A tryptophan lay among phenylalanines and methionines at the binding site of the target, a phosphopantetheinyl transferase from Thraustochytriaceae, with arginines and lysines lining another part of the site. All structures and outcomes described here were computed rather than measured.

Target sequence: MRGGAGAAEAPAAAGAATAAEAEAPPAAVEAWALRVAGWAPHDATRARLEAGLQQEERERVRKFRFEIDRHRALAGRVLIRTMVAEALRVDPAEIELKRTEMGKPFVARPDPGTFSFNLSHHGDWVVLMGHPSRAVGVDIMKYEQPKGTQSLEEFFTTMRNSFTPDEWGRIRLGATGNAVGAPHLRRFYKYWSLKEAYLKAIGIGIGFGLQRASFTLDEESGIAMLDLDGARDTQFTFRLSQLDDEHCVSVAVEHHAADGDAAPRIAWRRLAGIEVKDEEGVVLVDSK

Starting 63-residue minibinder: MIPDISEDMIHYLLFYYYNYGDLSDIDEDEPIDSYISWDDFYEFPGIENITIKDLPELIKKYL

Predicted structure:
Amino acid sequence: MRGGAGAAEAPAAAGAATAAEAEAPPAAVEAWALRVAGWAPHDATRARLEAGLQQEERERVRKFRFEIDRHRALAGRVLIRTMVAEALRVDPAEIELKRTEMGKPFVARPDPGTFSFNLSHHGDWVVLMGHPSRAVGVDIMKYEQPKGTQSLEEFFTTMRNSFTPDEWGRIRLGATGNAVGAPHLRRFYKYWSLKEAYLKAIGIGIGFGLQRASFTLDEESGIAMLDLDGARDTQFTFRLSQLDDEHCVSVAVEHHAADGDAAPRIAWRRLAGIEVKDEEGVVLVDSK
Amino acid sequence: MIPDISEDMIHYLLFYYYNYGDLSDIDEDEPIDSYISWDDFYEFPGIENITIKDLPELIKKYL
Repeated sequence: MRGGAGAAEAPAAAGAATAAEAEAPPAAVEAWALRVAGWAPHDATRARLEAGLQQEERERVRKFRFEIDRHRALAGRVLIRTMVAEALRVDPAEIELKRTEMGKPFVARPDPGTFSFNLSHHGDWVVLMGHPSRAVGVDIMKYEQPKGTQSLEEFFTTMRNSFTPDEWGRIRLGATGNAVGAPHLRRFYKYWSLKEAYLKAIGIGIGFGLQRASFTLDEESGIAMLDLDGARDTQFTFRLSQLDDEHCVSVAVEHHAADGDAAPRIAWRRLAGIEVKDEEGVVLVDSK
Repeated sequence: MIPDISEDMIHYLLFYYYNYGDLSDIDEDEPIDSYISWDDFYEFPGIENITIKDLPELIKKYL
């Protein structure tokens, strides 16, 4: 059974929307990077920032044993709320965030599922990515030696099931005998961050199967490719870059067939801090 | 009660365990989620019941 009004609206709306989308470039992915190691909010600022969070967010921030972890968590919560508020053009107080069953945070109010975002922090940085219509994933890694007295080879052995045999071959390229060192550890973190960026973009947690995903990274260009279950993935684009000399950042952005070879631009904004002003509320401090 | 832990979850727990290499500052009876940021990977149900001292048995089960 057919309604008379539906036929006239459907052809025109479909055609117009298709043509407009084909001509317009995709919106940029917003990407904010805060060097949290250089951010030391005094107690009054910290208290006001915490007061702007949901109760469960404050509880999670306060749960961390170490102050640096609390600062990274606080900064991350503030950045998410700020980016979402700007994207949705609402007061930050109107925003309610929740987590999926798998733990991925999302905007529950005012309009669920209308803005995608993903946060990562490690070492000296907090990084947040967001897009109004594309899944995004981000992971930052500091090239840190594993702590304690364990050798790097023992660390790789313990972590052996994190990567496919092909990935291990790329991570260990150039190893002399069983000796691995700084270049191999750096590749370990690069491949780890690529895999994490993907998993966070798709929002699948427990039971994904890390052996299903195999990355190949061109370190010169920073372009990475994913083979998923033996087939080249085309649903995402992947890039790795250096945030500074000690940190890599990997980005996964949902690919749409209409993009062709063009991925959305990533609009990086570097931040030196977060402040609170009486008349303005939360103010992000850009790096010089 | 500790839920079934996937192989992938063991890898994440091991990764973060090694990043806290000064074990003298870690309370082995405290839930591990006092040390792990969930913004870097997604938490799973039951993680709040896992402690540092649980890791040797979990590692043995996985390895």

The binder's first helix lay against the target's Trp192, and a long, acidic binder loop ran past the target's Arg60, Arg65 and Arg77. Each trial mutated the template, the best design at that point. Below, mutated residues belong to the binder and their contact partners to the target.

The first trial changed glutamate 7 to alanine, in the first helix, where the glutamate hydrogen-bonded to Asn161. The variant was predicted to bind about as well and was not kept. Alanine made no steady contact, so the bond appeared dispensable.

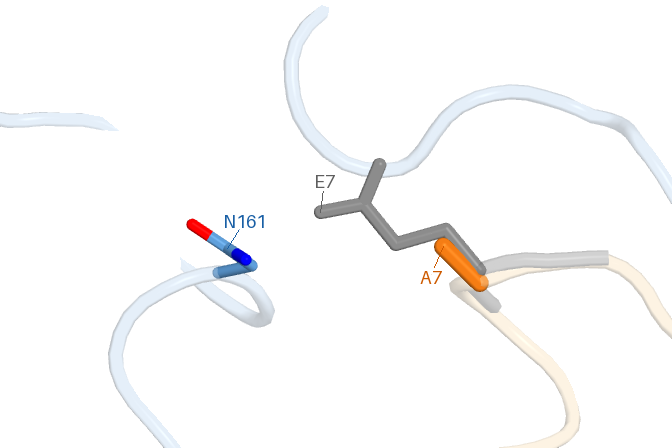
Glutamate 7 to alanine near Asn161, with the old side chain gray, the new one orange and target residues blue. These views use one predicted model apiece and draw its polar contacts as dashes; the description keeps to bonds found in a majority of the models.

The second trial changed tyrosine 35 to glutamate and tyrosine 62 to asparagine. The former, in the loop, rested against Arg65 and Phe66; the latter, in the second helix, grazed Asn161. Modelling suggested that the pair hindered recognition, and it yielded no reliable pose. Losing the ring at position 35 may have mattered more, though neither mutation was tested alone.

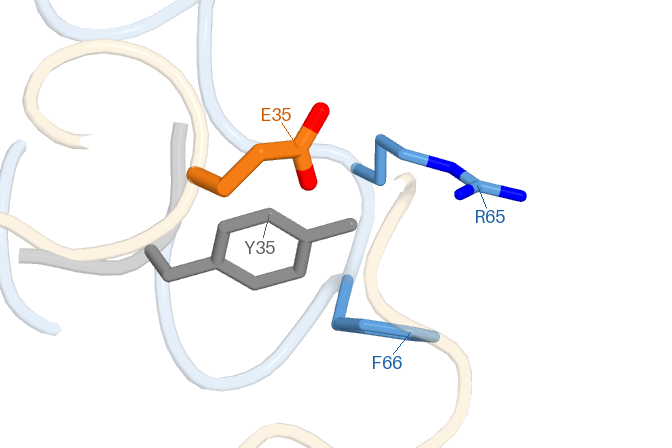
Tyrosine 35 to glutamate, with Arg65 and Phe66.

Next came aspartate 39 to arginine and aspartate 40 to alanine, in the loop. Aspartate 39 formed salt bridges with Arg77 and Arg99, while aspartate 40 hydrogen-bonded to Ser120 and His121. For predicted binding the pair was harmful, and the binder could not be placed with confidence. An arginine facing arginines would plausibly be repelled, and alanine has no polar side chain.

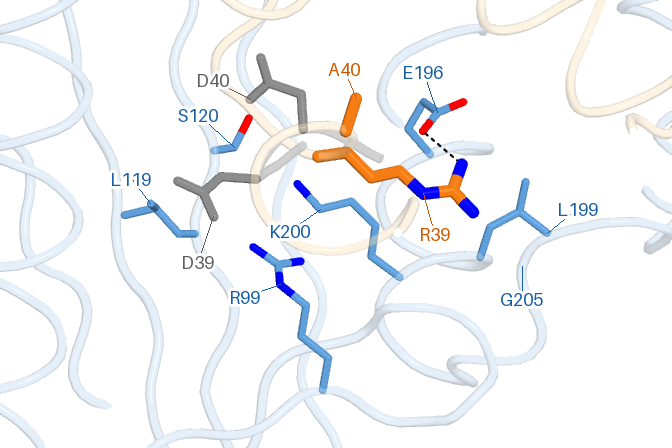
Aspartate 39 to arginine and aspartate 40 to alanine, with Arg99, Leu119, Ser120 and Lys200.

The fourth trial changed tyrosine 42 to proline and glutamate 43 to histidine, further along the loop. The tyrosine touched Gly103, Lys104 and Lys200 and hydrogen-bonded to Asn118; the glutamate paired with Arg60. The variant was predicted to bind better and became the template. Proline lay against Ile206, histidine brushed Glu101 through Gly103, and binder residues 33 and 36 gained backbone hydrogen bonds to Arg60. The loop may have settled into a better fit.

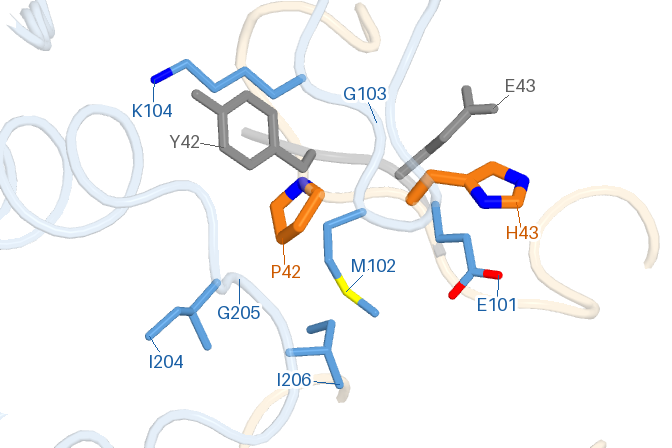
Tyrosine 42 to proline and glutamate 43 to histidine, with Glu101, Met102, Gly103 and Ile206.

In the first helix, leucine 14 to glutamate was combined with asparagine 19 to methionine. The leucine contacted Thr158 and Met159, and the asparagine lay at the fringe of His122, Glu144, Lys147 and Tyr189. The model indicated poorer recognition and gave no dependable pose. A carboxylate may have suited Met159 poorly, or methionine its polar surroundings.

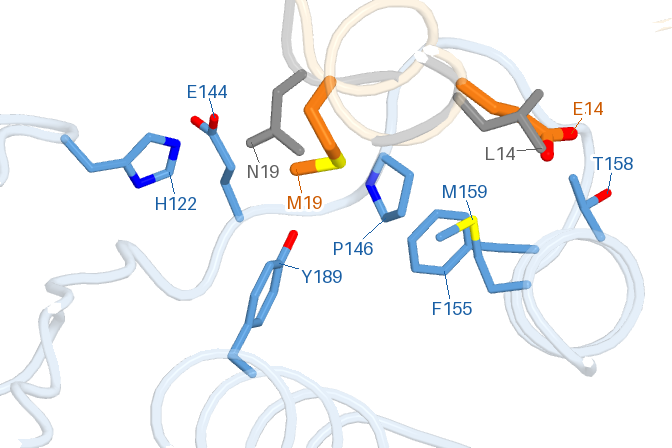
Leucine 14 to glutamate and asparagine 19 to methionine, with His122, Thr158, Met159 and Tyr189.

The sixth trial changed serine 6 to alanine and tyrosine 12 to isoleucine. The serine, just before the helix, skimmed Ile206; the tyrosine touched Ile206 and hydrogen-bonded to Glu196. The pair was detrimental to computed binding, leaving the pose uncertain. Isoleucine's shorter reach and lack of a hydroxyl offered a likely explanation.

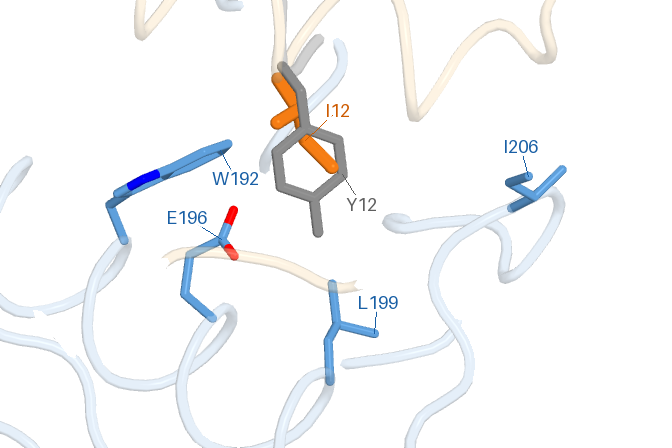
Tyrosine 12 to isoleucine, with Trp192, Glu196 and Ile206.

Tyrosine 18 to phenylalanine removed a hydroxyl from a helix residue that hydrogen-bonded to Thr158 and lay against Gly148, Thr149 and Phe155. Predicted binding was about the same, and the template stood. The ring retained its neighbours and its backbone bond to Lys147 and also reached Met159, perhaps offsetting the lost bond.

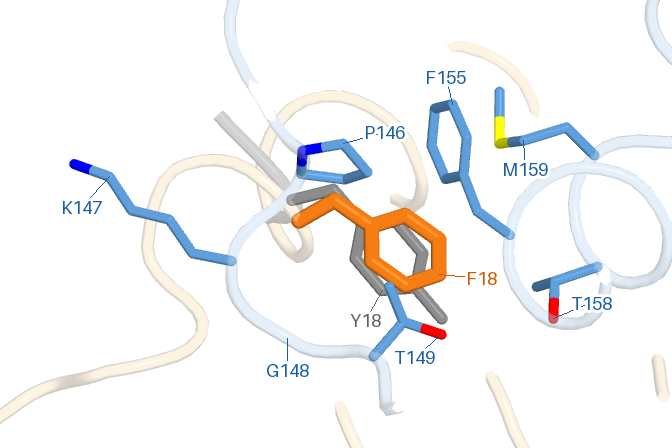
Tyrosine 18 to phenylalanine, with Lys147, Phe155, Thr158 and Met159.

The eighth trial changed glutamate 30 to arginine and isoleucine 36 to valine. These loop residues made a salt bridge with Arg65 and a backbone bond to Arg60, respectively. Modelling suggested little effect on recognition, and neither was kept. Valine preserved the backbone bond, while arginine bonded to the Lys63 backbone, possibly compensating for the like charge of Arg65.

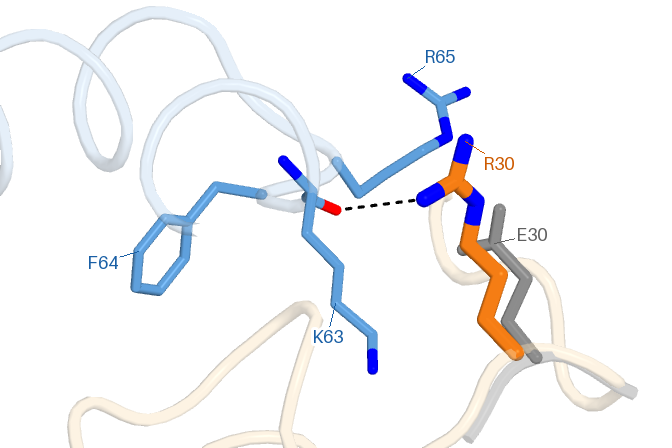
Glutamate 30 to arginine, with Lys63, Phe64 and Arg65.

Aspartate 27 to asparagine neutralized another loop residue paired with Arg65. For predicted binding this was inconsequential, and the aspartate stayed. Asparagine only brushed Arg65, suggesting that this salt bridge contributed little.

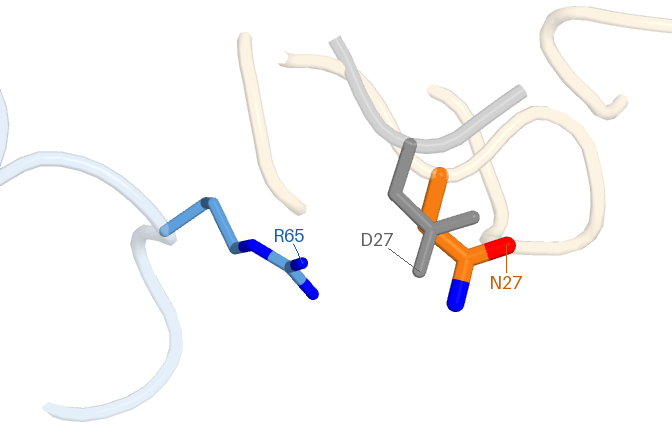
Aspartate 27 to asparagine, with Arg65.

The tenth trial changed aspartate 27 to tyrosine and aspartate 39 to methionine, replacing the partners of Arg65 and of Arg77 and Arg99. The variant was expected to bind worse and had no well-defined pose. Since position 27 had tolerated losing its charge, position 39 was the likelier cause, although tyrosine's bulk could have contributed.

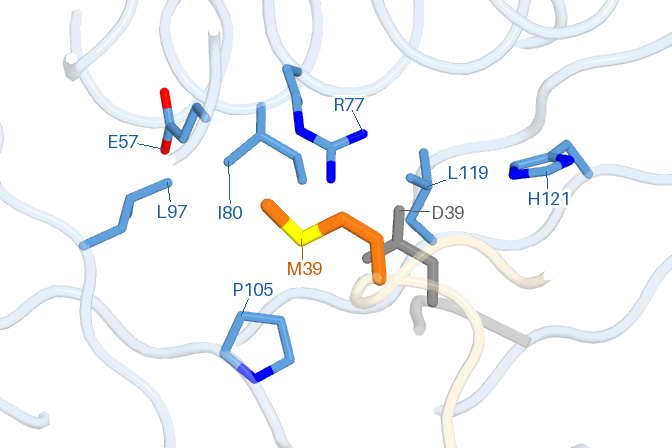
Aspartate 39 to methionine, with Arg77, Leu119 and His121.

Phenylalanine 15 to leucine was then paired with tryptophan 38 to valine. The phenylalanine, in the helix, sat among Met141, Met159, Phe188, Tyr189 and Trp192; the loop tryptophan leaned on Arg60. The model indicated that recognition suffered. Leucine touched Phe155, Phe188 and Trp192, valine scarcely reached Arg60, and the binder's Asp40 lost its bond to Ser120. Either smaller side chain could have been responsible.

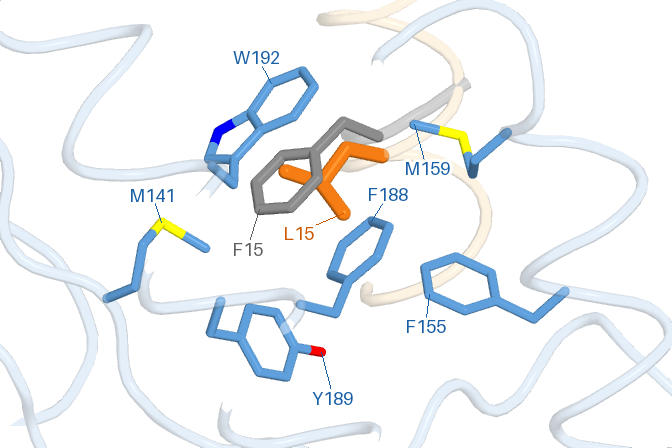
Phenylalanine 15 to leucine, with Met141, Phe155, Phe188 and Trp192.

The twelfth trial changed leucine 14 to tyrosine, beside Thr158 and Met159, and isoleucine 36 to threonine, where the backbone bonded to Arg60. The pair was very harmful to predicted binding, and no trustworthy pose emerged. A rigid ring may have crowded the helix, or threonine may have unsettled the loop.

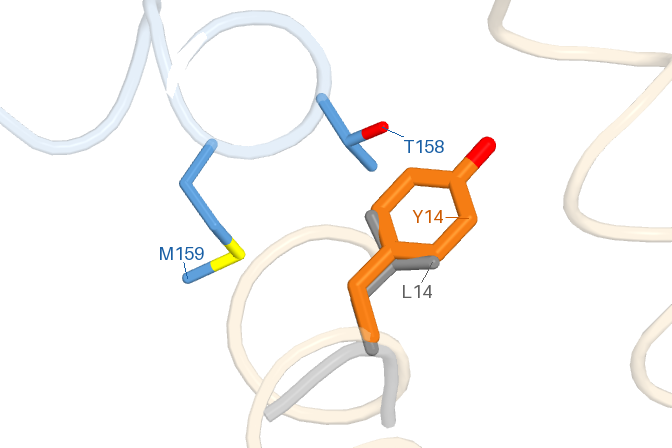
Leucine 14 to tyrosine, with Thr158 and Met159.

Leucine 14 to arginine altered the same contact with Thr158 and Met159 on its own. This variant was predicted to bind better and became the template. Arginine kept both contacts and added a hydrogen bond to the Thr158 backbone. Its flexible stem probably stood in for leucine while its tip donated a bond, a combination that neither glutamate nor tyrosine offered.

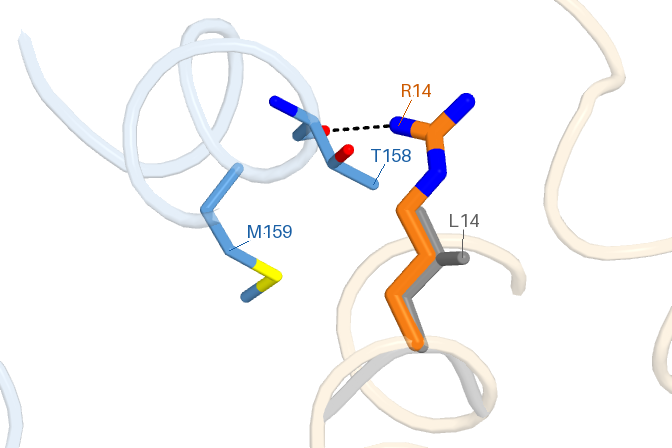
Leucine 14 to arginine, with Thr158 and Met159.

The fourteenth trial changed phenylalanine 15 to leucine, tyrosine 20 to asparagine and isoleucine 26 to phenylalanine. The old residues touched the Trp192 pocket, His122 and Phe66, respectively. Modelling suggested greatly enhanced recognition, and all were carried forward. Leucine again met Phe155, Phe188 and Trp192, asparagine grazed Lys147, and the new loop phenylalanine lay against Phe66, possibly adding aromatic contact. Leucine 15 had now appeared in both a loss and a gain, so the accompanying mutations or the changed template probably made the difference.

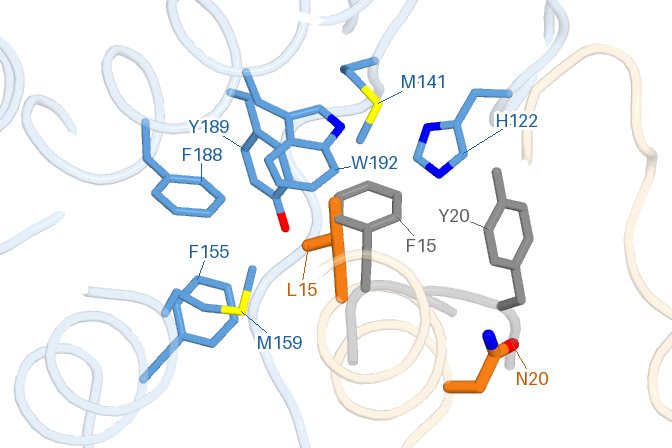
Phenylalanine 15 to leucine and tyrosine 20 to asparagine, with His122, Phe155, Phe188 and Trp192.

Asparagine 19 to glutamine was tried with proline 56 to lysine. The asparagine touched Glu144 and hydrogen-bonded to Tyr189 and Lys147; the proline, in the second helix, had no steady contact. The pair benefited computed binding and entered the template. Glutamine kept the backbone bond to Lys147 and exchanged Tyr189 for His122, perhaps through its longer reach. Lysine stayed clear of the target, but might have steadied its own helix.

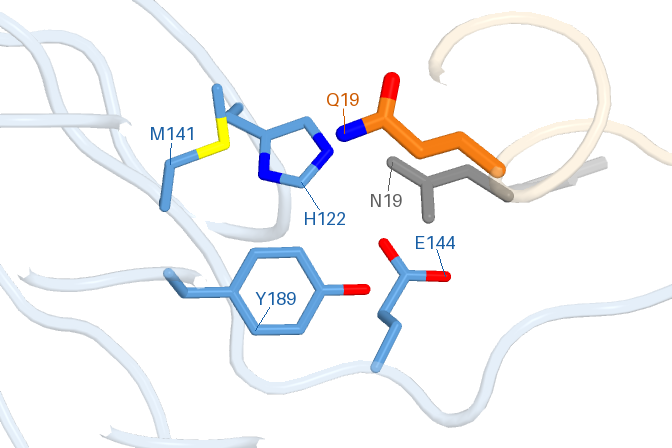
Asparagine 19 to glutamine, with His122, Glu144 and Tyr189.

The sixteenth trial changed serine 6 to proline, glycine 21 to glutamate and serine 34 to isoleucine. These loop residues respectively skimmed Ile206, skimmed Lys147 and made a backbone bond with Arg65. The variant was predicted to bind worse. Proline met Ile206, glutamate met Lys147 and Gly148, and isoleucine met Lys63 and Arg65, while binder residues 8, 30 and 33 lost some contact. The contacts did not clearly explain the decline.

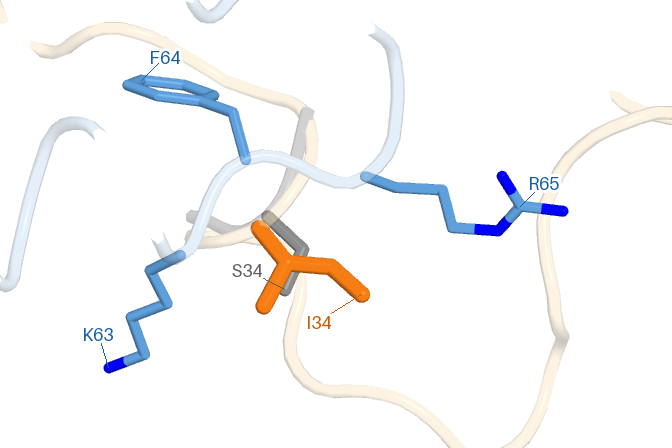
Serine 34 to isoleucine, with Lys63, Phe64 and Arg65.

Tyrosine 18 to phenylalanine was repeated on this template, where the tyrosine touched Pro146, Thr149 and Phe155 and hydrogen-bonded to Thr158 and Lys147. The model indicated severely impaired recognition. The pose shifted, phenylalanine had no steady contact, and the binder's Asp8 lost its bonds to Gly207 and Phe208. The hydroxyl, dispensable earlier, had apparently become important after the intervening mutations.

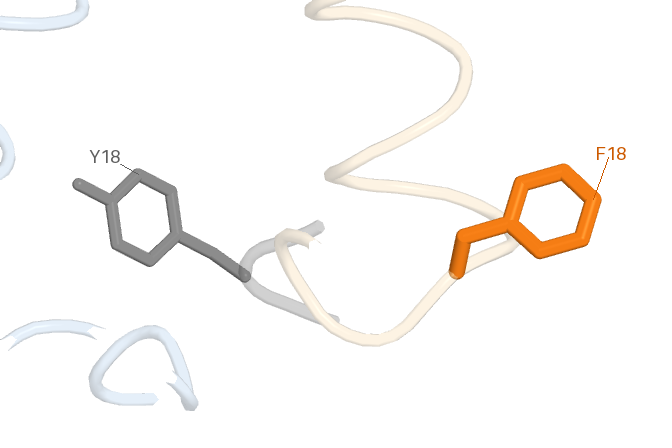
Tyrosine 18 to phenylalanine, with the old binder laid onto the new pose and no target residue close enough to draw.

The best design came from the fifteenth trial. It carried Arg14, Leu15, Gln19, Asn20, Phe26, Pro42, His43 and Lys56, and was predicted to bind far better than the start, with a confidently modelled interface.

Final sequence: MIPDISEDMIHYLRLYYYQNGDLSDFDEDEPIDSYISWDDFPHFPGIENITIKDLKELIKKYL

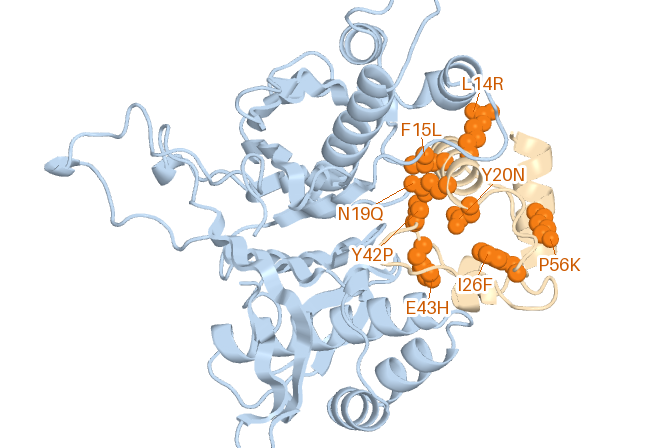
The final complex, with the target pale blue, the binder pale orange and side chains that differ from the start as orange spheres.

The predictions favored a binder helix with a hydrophobic residue at position 15 against the target's Phe155 and Trp192, flanked by hydrogen-bonding side chains: Tyr12 to Glu196, Arg14 and Tyr18 to Thr158, and Gln19 to His122. In the binder loop, they favored aromatics at 26 and 35 against the target's Phe66, aspartates at 39 and 40 facing Arg77 and His121, and proline with histidine at 42 and 43, though these were judged only in combinations. Binder charges at 7, 27 and 30 appeared negotiable. The predictions argued against removing the Tyr18 hydroxyl from the refined design and, less directly, against replacing Tyr12, Tyr35 or Asp39, shrinking Trp38, or placing glutamate or tyrosine at position 14.